# Minibinder substitutions against ribosomal protein eS17

The target is archaeal small ribosomal subunit protein eS17.

Target sequence: MGRIKTALIKRVTNELVEKHKDSFTKDYEENKAIVENFADIPSKKLKNIIAGYVTRLVKNTKEI

Starting binder, the first parent: SEEAYYLERVGDYADEAAGLMIPLDPDDSEAQRLEASRDIRALNLKALRLSRSKSKRVRRLAKKELRELRVVYEEYKSLIKIDFTSIFDQVQ

Structure prediction before any mutation:
Amino acid sequence: MGRIKTALIKRVTNELVEKHKDSFTKDYEENKAIVENFADIPSKKLKNIIAGYVTRLVKNTKEI
Amino acid sequence: SEEAYYLERVGDYADEAAGLMIPLDPDDSEAQRLEASRDIRALNLKALRLSRSKSKRVRRLAKKELRELRVVYEEYKSLIKIDFTSIFDQVQ
């Protein structure tokens, strides 16, 4: 099944951000590497999506 | 190679676009949603251009990625400030 599992992605991403709040940046490519360091996610696609997600969350928070 | 480069880029564009859609929230400001909508559209356009690549492998991957991405787009469309459904309609 090739469907993107949005509920799972939200759950995993929120957990990562909660545990590693200060580790993520506004840069997508940096966040891809950072996600790999904190989670053993077997899917490259899933890691990429989560990296985009955390990048958006950081931009929304740090632009204040 | 150029083909290998674009095989990687297609996945990256689609995955980043999905990552930008999923955190959209009704409580986000209009400005934040508009900015995200522009970024998502730009990434989808990059993937669409690659669906018309000279490389059969690049075309097939881009079309596959855009078909999967459409499912997410339809889920979040009410929060997206720019209607770019036509990008997905151009994928067969």

All structures, and all judgements of stronger, weaker or unchanged binding, are computed rather than measured.

## Pro23Val + Ala36Lys + Glu65Leu + Val72Ile

The binder's Pro23 rests on target Tyr53 and Arg56, Ala36 grazes Arg56, Glu65 pairs with Lys45, and Val72 contacts Ile4. Is this mutant affinity-enhancing, affinity-reducing or affinity-neutral?

Result: Predicted to be strongly affinity-reducing. No reliable complex emerges, and no single substitution can be blamed.

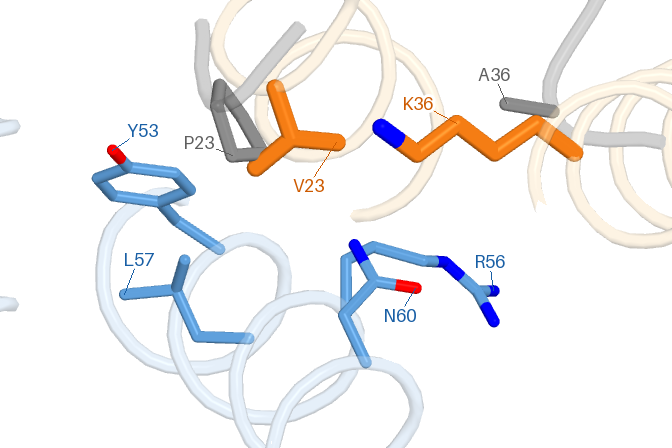
Pro23Val and Ala36Lys near target Tyr53 and Arg56, with old side chains gray, new ones orange and target residues blue. The close-ups each come from a single predicted structure, whose polar contacts are dashed; only those that persist from model to model count as bonds in the text.

## Tyr76Asp

Tyr76, in binder helix 3, hydrogen-bonds to target Lys10. Is Tyr76Asp likely to strengthen binding?

Result: No, predicted binding is much weaker. Despite its complementary charge, aspartate makes no lasting contact, probably because it is too short to reach the lysine.

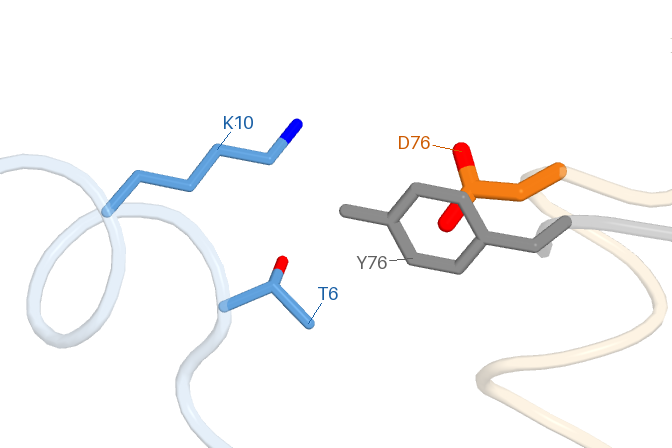
Tyr76Asp near target Thr6 and Lys10.

## Asp15Tyr

Asp15, in binder helix 1, lies against target Lys45, Asn48 and Ile49, forming a salt bridge with the first and a hydrogen bond with the second. Does Asp15Tyr make a weaker binder?

Result: Yes, a far weaker one is predicted, with no dependable placement. The ring may be too bulky for this spot.

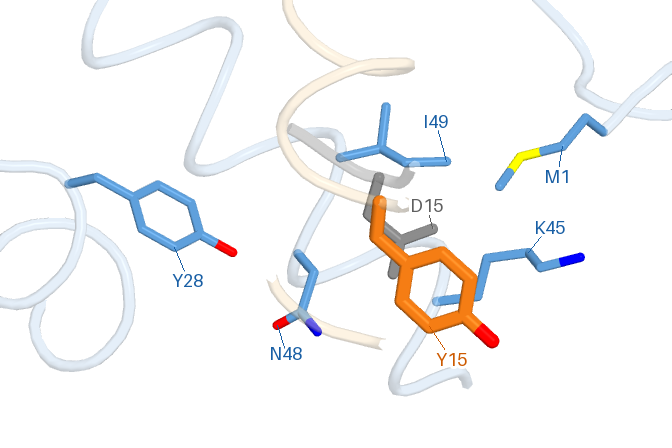
Asp15Tyr near target Lys45, Asn48 and Ile49.

## Asp15Lys

Lysine reverses the charge of the same aspartate, the partner of target Lys45. Is binding preserved in the Asp15Lys mutant?

Result: No, modelled binding is sharply reduced, and the binder's position is uncertain. A long side chain may crowd the site while also repelling Lys45.

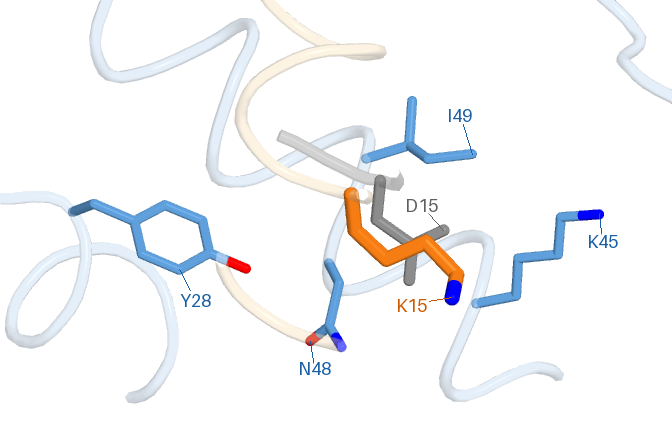
Asp15Lys near target Lys45, Asn48 and Ile49.

## Ala18Arg

Ala18, in binder helix 1, sits against target Ile49. What is the verdict on Ala18Arg?

Result: Unfavourable, with much weaker predicted binding and no trustworthy complex. A hydrophobic contact suited to a methyl group probably cannot accommodate a large, charged residue.

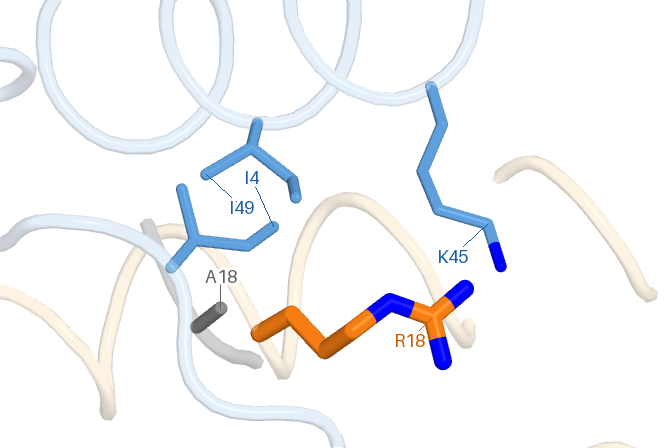
Ala18Arg near target Ile4, Lys45 and Ile49.

## Ala36Tyr

Ala36, in binder helix 2, only brushes target Arg56. What would you expect from Ala36Tyr?

Result: Expect far weaker binding. No clear bound arrangement is found; the light contact may leave too little room for a ring.

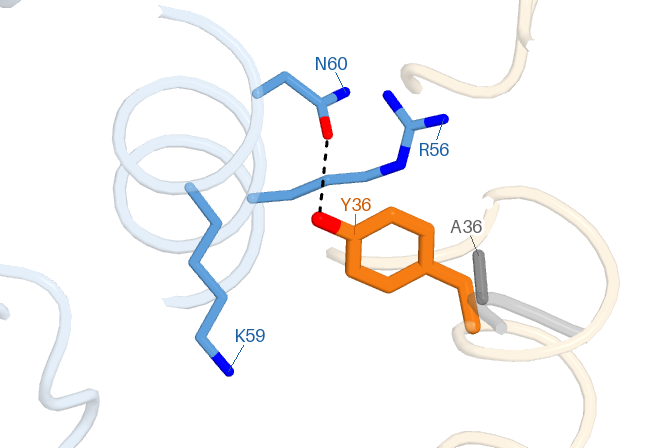
Ala36Tyr near target Arg56, Lys59 and Asn60.

## Glu8Ile

Glu8, in binder helix 1, forms a salt bridge with target Lys44. How would you categorise Glu8Ile?

Result: Affinity-neutral, by prediction. Isoleucine merely skims Lys44, suggesting that the bridge adds little. The parent is kept.

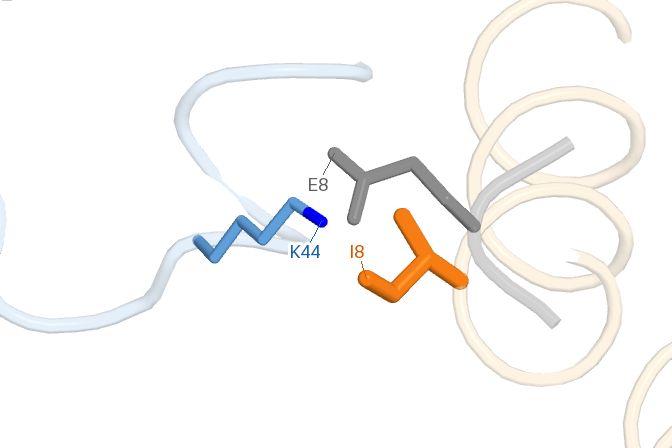
Glu8Ile beside target Lys44.

## Glu16Pro

Glu16, in binder helix 1, leans on target Tyr28. Is Glu16Pro likely to strengthen binding?

Result: No, it is predicted to weaken it greatly, leaving no credible complex. Proline lacks a backbone amide hydrogen and probably distorts this interface helix.

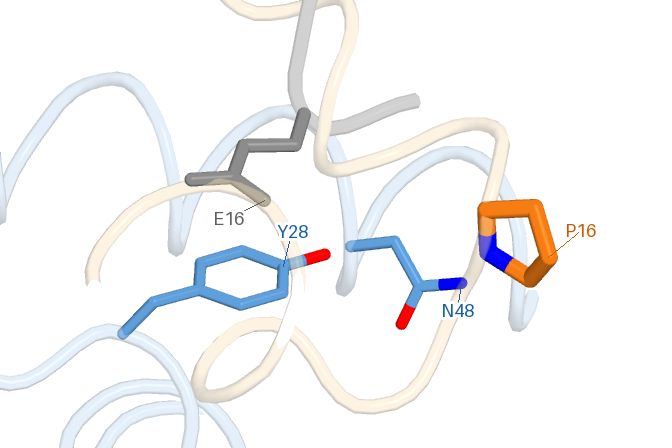
Glu16Pro, overlaid on the parent's pose, near target Tyr28 and Asn48.

## Glu16Arg + Gly19Glu + Ala36Glu + Glu75Asp

The binder's Glu16 contacts target Tyr28, and Glu75 hydrogen-bonds to Thr6. Its Gly19 grazes target Ile49, Gly52 and Tyr53, as Ala36 does Arg56. Do these substitutions make a weaker binder?

Result: Yes, far weaker in the prediction, with no settled placement. Glutamate at position 19 could collide with the target helix, but its effect is not isolated.

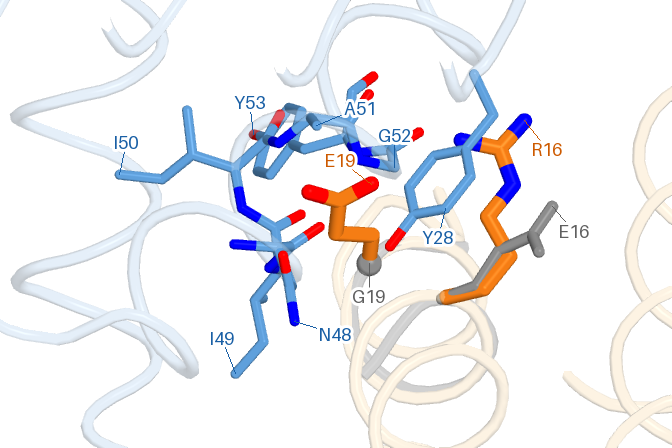
Gly19Glu and Glu16Arg, overlaid on the parent's pose, near target Tyr28, Ile49, Gly52 and Tyr53.

## Ile22Tyr

Ile22, in binder helix 1, nestles among target Thr6, Ile9, Lys10 and Tyr53. Is binding preserved with Ile22Tyr?

Result: No, computed binding falls steeply. Tyrosine touches target Thr6, Ile9 and Ile49 but leaves Lys10 and Tyr53. Binder Val72 and Tyr76 also lose their contacts, suggesting that the ring fits poorly and displaces helix 3.

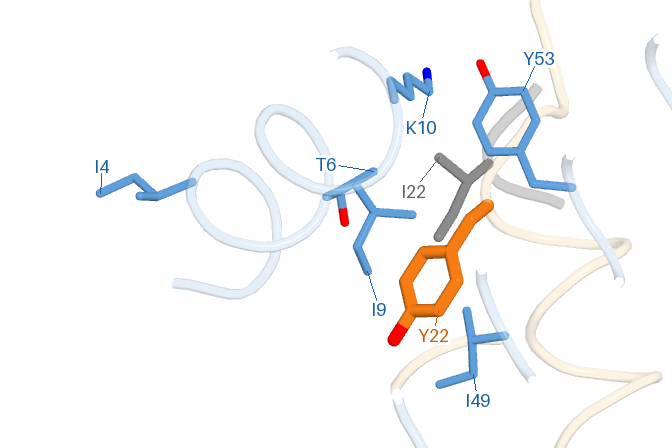
Ile22Tyr near target Thr6, Ile9, Lys10, Ile49 and Tyr53.

## Glu65Gln

Glu65, in binder helix 3, makes a salt bridge with target Lys45. What is the verdict on Glu65Gln?

Result: Neutral. Predicted binding is about unchanged, and the parent stays. Glutamine, of similar length, hydrogen-bonds to Lys45, so the charge appears dispensable.

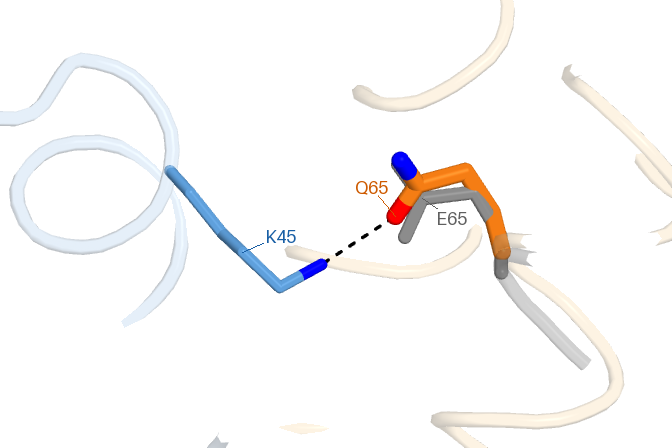
Glu65Gln beside target Lys45.

## Glu75Thr

Glu75, in binder helix 3, hydrogen-bonds to target Thr6. What would you expect from Glu75Thr?

Result: Expect stronger binding. Threonine has no persistent target contact, while binder Gln32 trades a backbone hydrogen bond with target Arg56 for packing against Asn60. These contacts do not clearly explain the gain. This mutant becomes the parent.

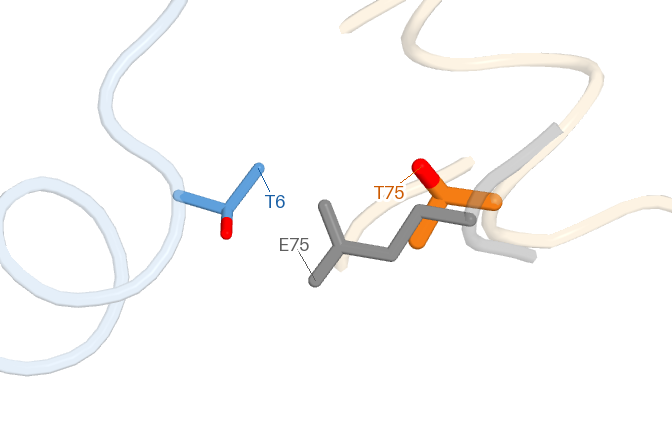
Glu75Thr beside target Thr6.

## Asp15Glu + Glu16Trp + Ile22Val + Glu68Trp

Binder Asp15 and Glu68 both pair with target Lys45, Glu16 meets Tyr28, and Ile22 occupies the target patch around Ile9 and Tyr53. How would you categorise this mutant?

Result: Strongly affinity-reducing, as computed. Without a reliable complex, the loss cannot be traced to the larger side chains or to the smaller valine.

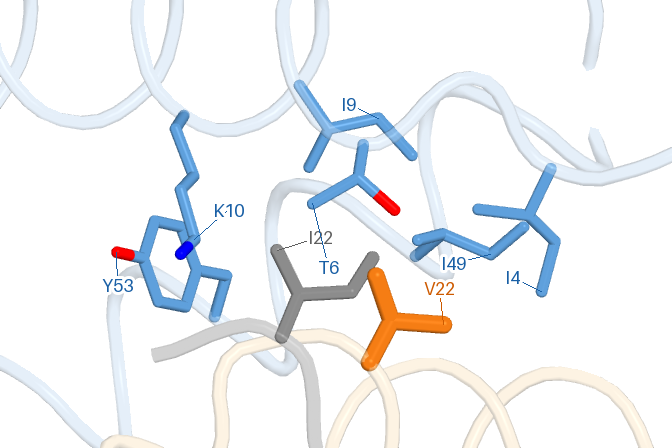
Ile22Val near target Thr6, Ile9, Lys10 and Tyr53.

## Leu20Tyr

Leu20, in binder helix 1, touches target Arg56. Is Leu20Tyr likely to strengthen binding?

Result: Yes, stronger binding is predicted. Tyrosine spreads across target Gly52, Thr55 and Arg56, and binder Glu35 gains a salt bridge with target Lys59. Having no side chain, Gly52 probably offers a flat surface for the ring. This mutant is the new parent.

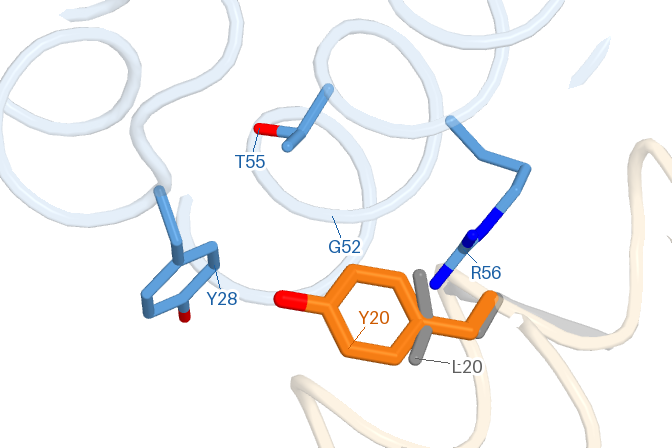
Leu20Tyr near target Gly52, Thr55 and Arg56.

## Asp15Gly + Lys64Ser + Val72Met + Thr75Glu

Binder Asp15 engages target Lys45, Asn48 and Ile49. In binder helix 3, Val72 contacts target Ile4, while Lys64 and Thr75 have no stable partner. Do these substitutions make a weaker binder?

Result: Not weaker; stronger, in fact, by prediction. Gly15 just brushes Asn48 and Ile49, and the other new residues make no lasting contact. The backbone of binder Gly11 now hydrogen-bonds to target Asn48 in place of Asp12, and binder Glu8 pairs with target Lys32.

Glycine may let helix 1 settle closer, although no substitution can be credited alone. All four are carried forward, restoring the original Glu75.

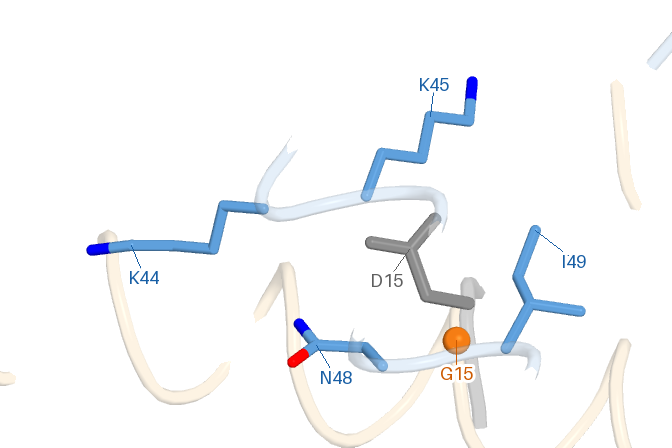
Asp15Gly near target Lys45, Asn48 and Ile49.

## Gln32Asn

Gln32, in binder helix 2, rests on target Asn60 and hydrogen-bonds to its backbone and to target Glu63. Is binding preserved with Gln32Asn?

Result: Yes, predicted binding is essentially preserved. Asparagine touches both residues without those hydrogen bonds, which therefore seem to matter little. The parent is retained.

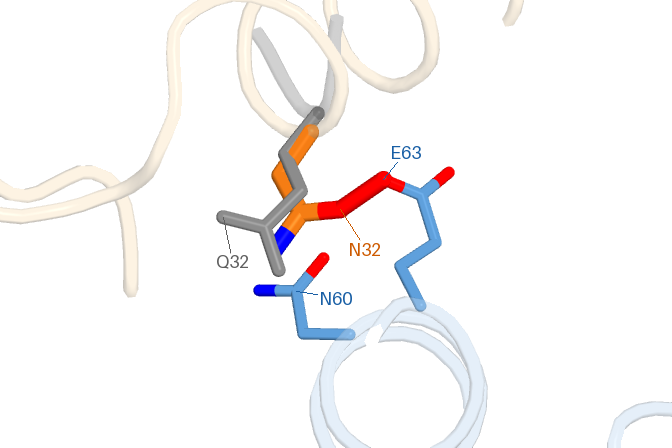
Gln32Asn near target Asn60 and Glu63.

## Glu68Trp

Glu68, in binder helix 3, forms a salt bridge with target Lys45. What is the verdict on Glu68Trp?

Result: Neutral, with modelled binding about the same. Tryptophan lies against target Lys45 and Ile49, and this packing may offset the lost bridge. The parent keeps glutamate.

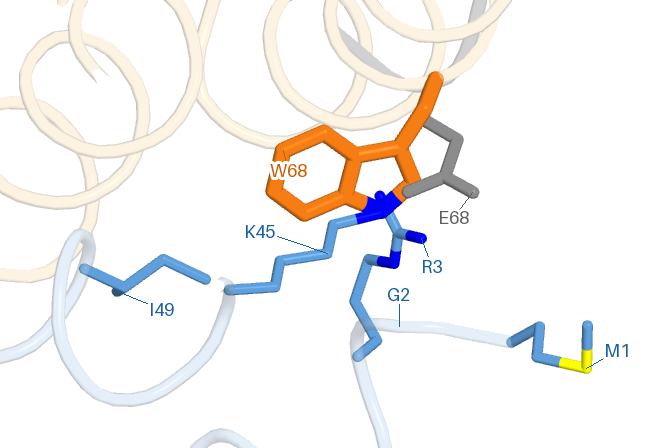
Glu68Trp near target Lys45 and Ile49.

## Gly19Tyr + Pro23Phe + Asp39Trp + Glu68Trp

Binder Gly19 skims the target helix around Gly52, and the binder's loop residue Pro23 rests on target Tyr53 and Arg56. Its Asp39 pairs with target Arg56 and Lys59, and Glu68 with Lys45. What would you expect from this mutant?

Result: Expect much weaker binding. No convincing complex forms in the model. Since Glu68Trp alone is tolerated, crowding by one or more of the other rings is the likelier cause.

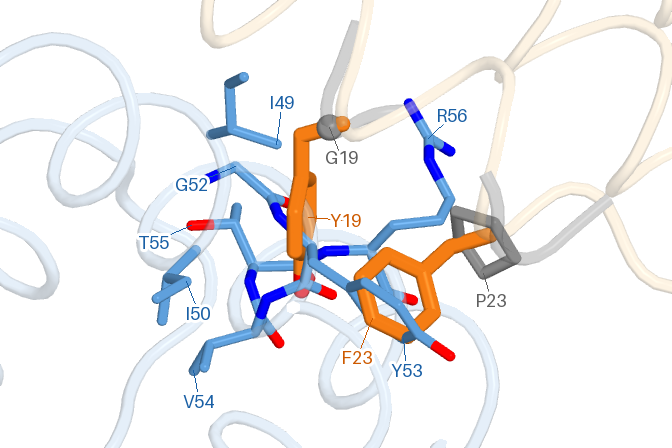
Gly19Tyr and Pro23Phe, overlaid on the parent's pose, near target Gly52, Tyr53 and Arg56.

## Glu65Asp

Binder Glu65 still pairs with target Lys45, and aspartate carries the same charge on a shorter chain. How would you categorise Glu65Asp?

Result: Predicted to be severely affinity-reducing. Aspartate holds no steady contact. Given that glutamine is tolerated in an earlier parent, reach seems to matter more than charge.

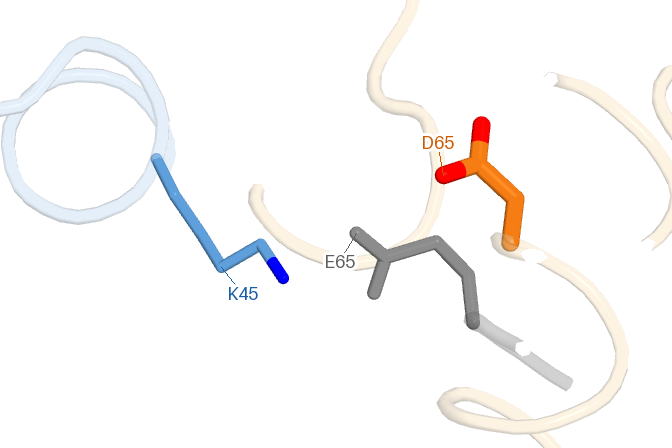
Glu65Asp beside target Lys45.

## Asp15Gly + Leu20Tyr + Lys64Ser + Val72Met

The best design of the series differs from the start by these substitutions. It ranks far higher in predicted binding, and its interface is modelled with confidence.

Final sequence: SEEAYYLERVGDYAGEAAGYMIPLDPDDSEAQRLEASRDIRALNLKALRLSRSKSKRVRRLAKSELRELRVMYEEYKSLIKIDFTSIFDQVQ

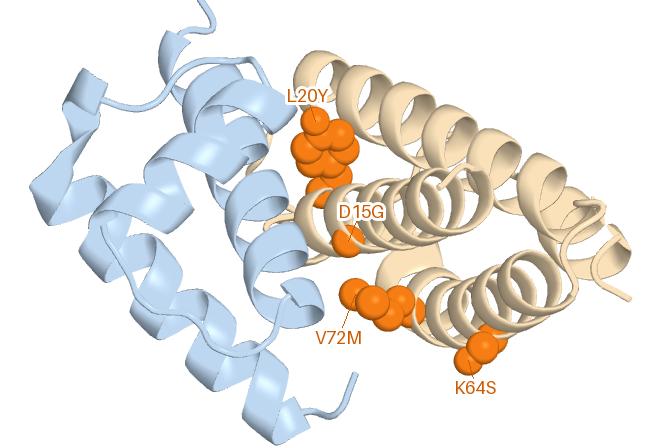
The final complex, with the target pale blue, the binder pale orange and side chains that differ from the start as orange spheres.

## What this target wants

The predictions favour a binder whose helix 1 fits closely: Ala18 against target Ile49, Ile22 among target Ile9, Lys10 and Tyr53, and an aromatic Tyr20 over target Gly52, Thr55 and Arg56. The best design has glycine at 15 and 19, though neither is tested in isolation.

Around this core, binder acids meet target bases: Glu8 and Asp12 with Lys32, Asp39 with Arg56 and Lys59, and Glu65 and Glu68 with Lys45. Position 65 appears to need a polar side chain of glutamate's length, whereas positions 8, 32 and 68 each tolerate the single substitution tried.

The predictions disfavour large side chains at binder positions 15, 18 and 36, tyrosine at 22, proline at 16, and shortening Glu65 or Tyr76 to aspartate.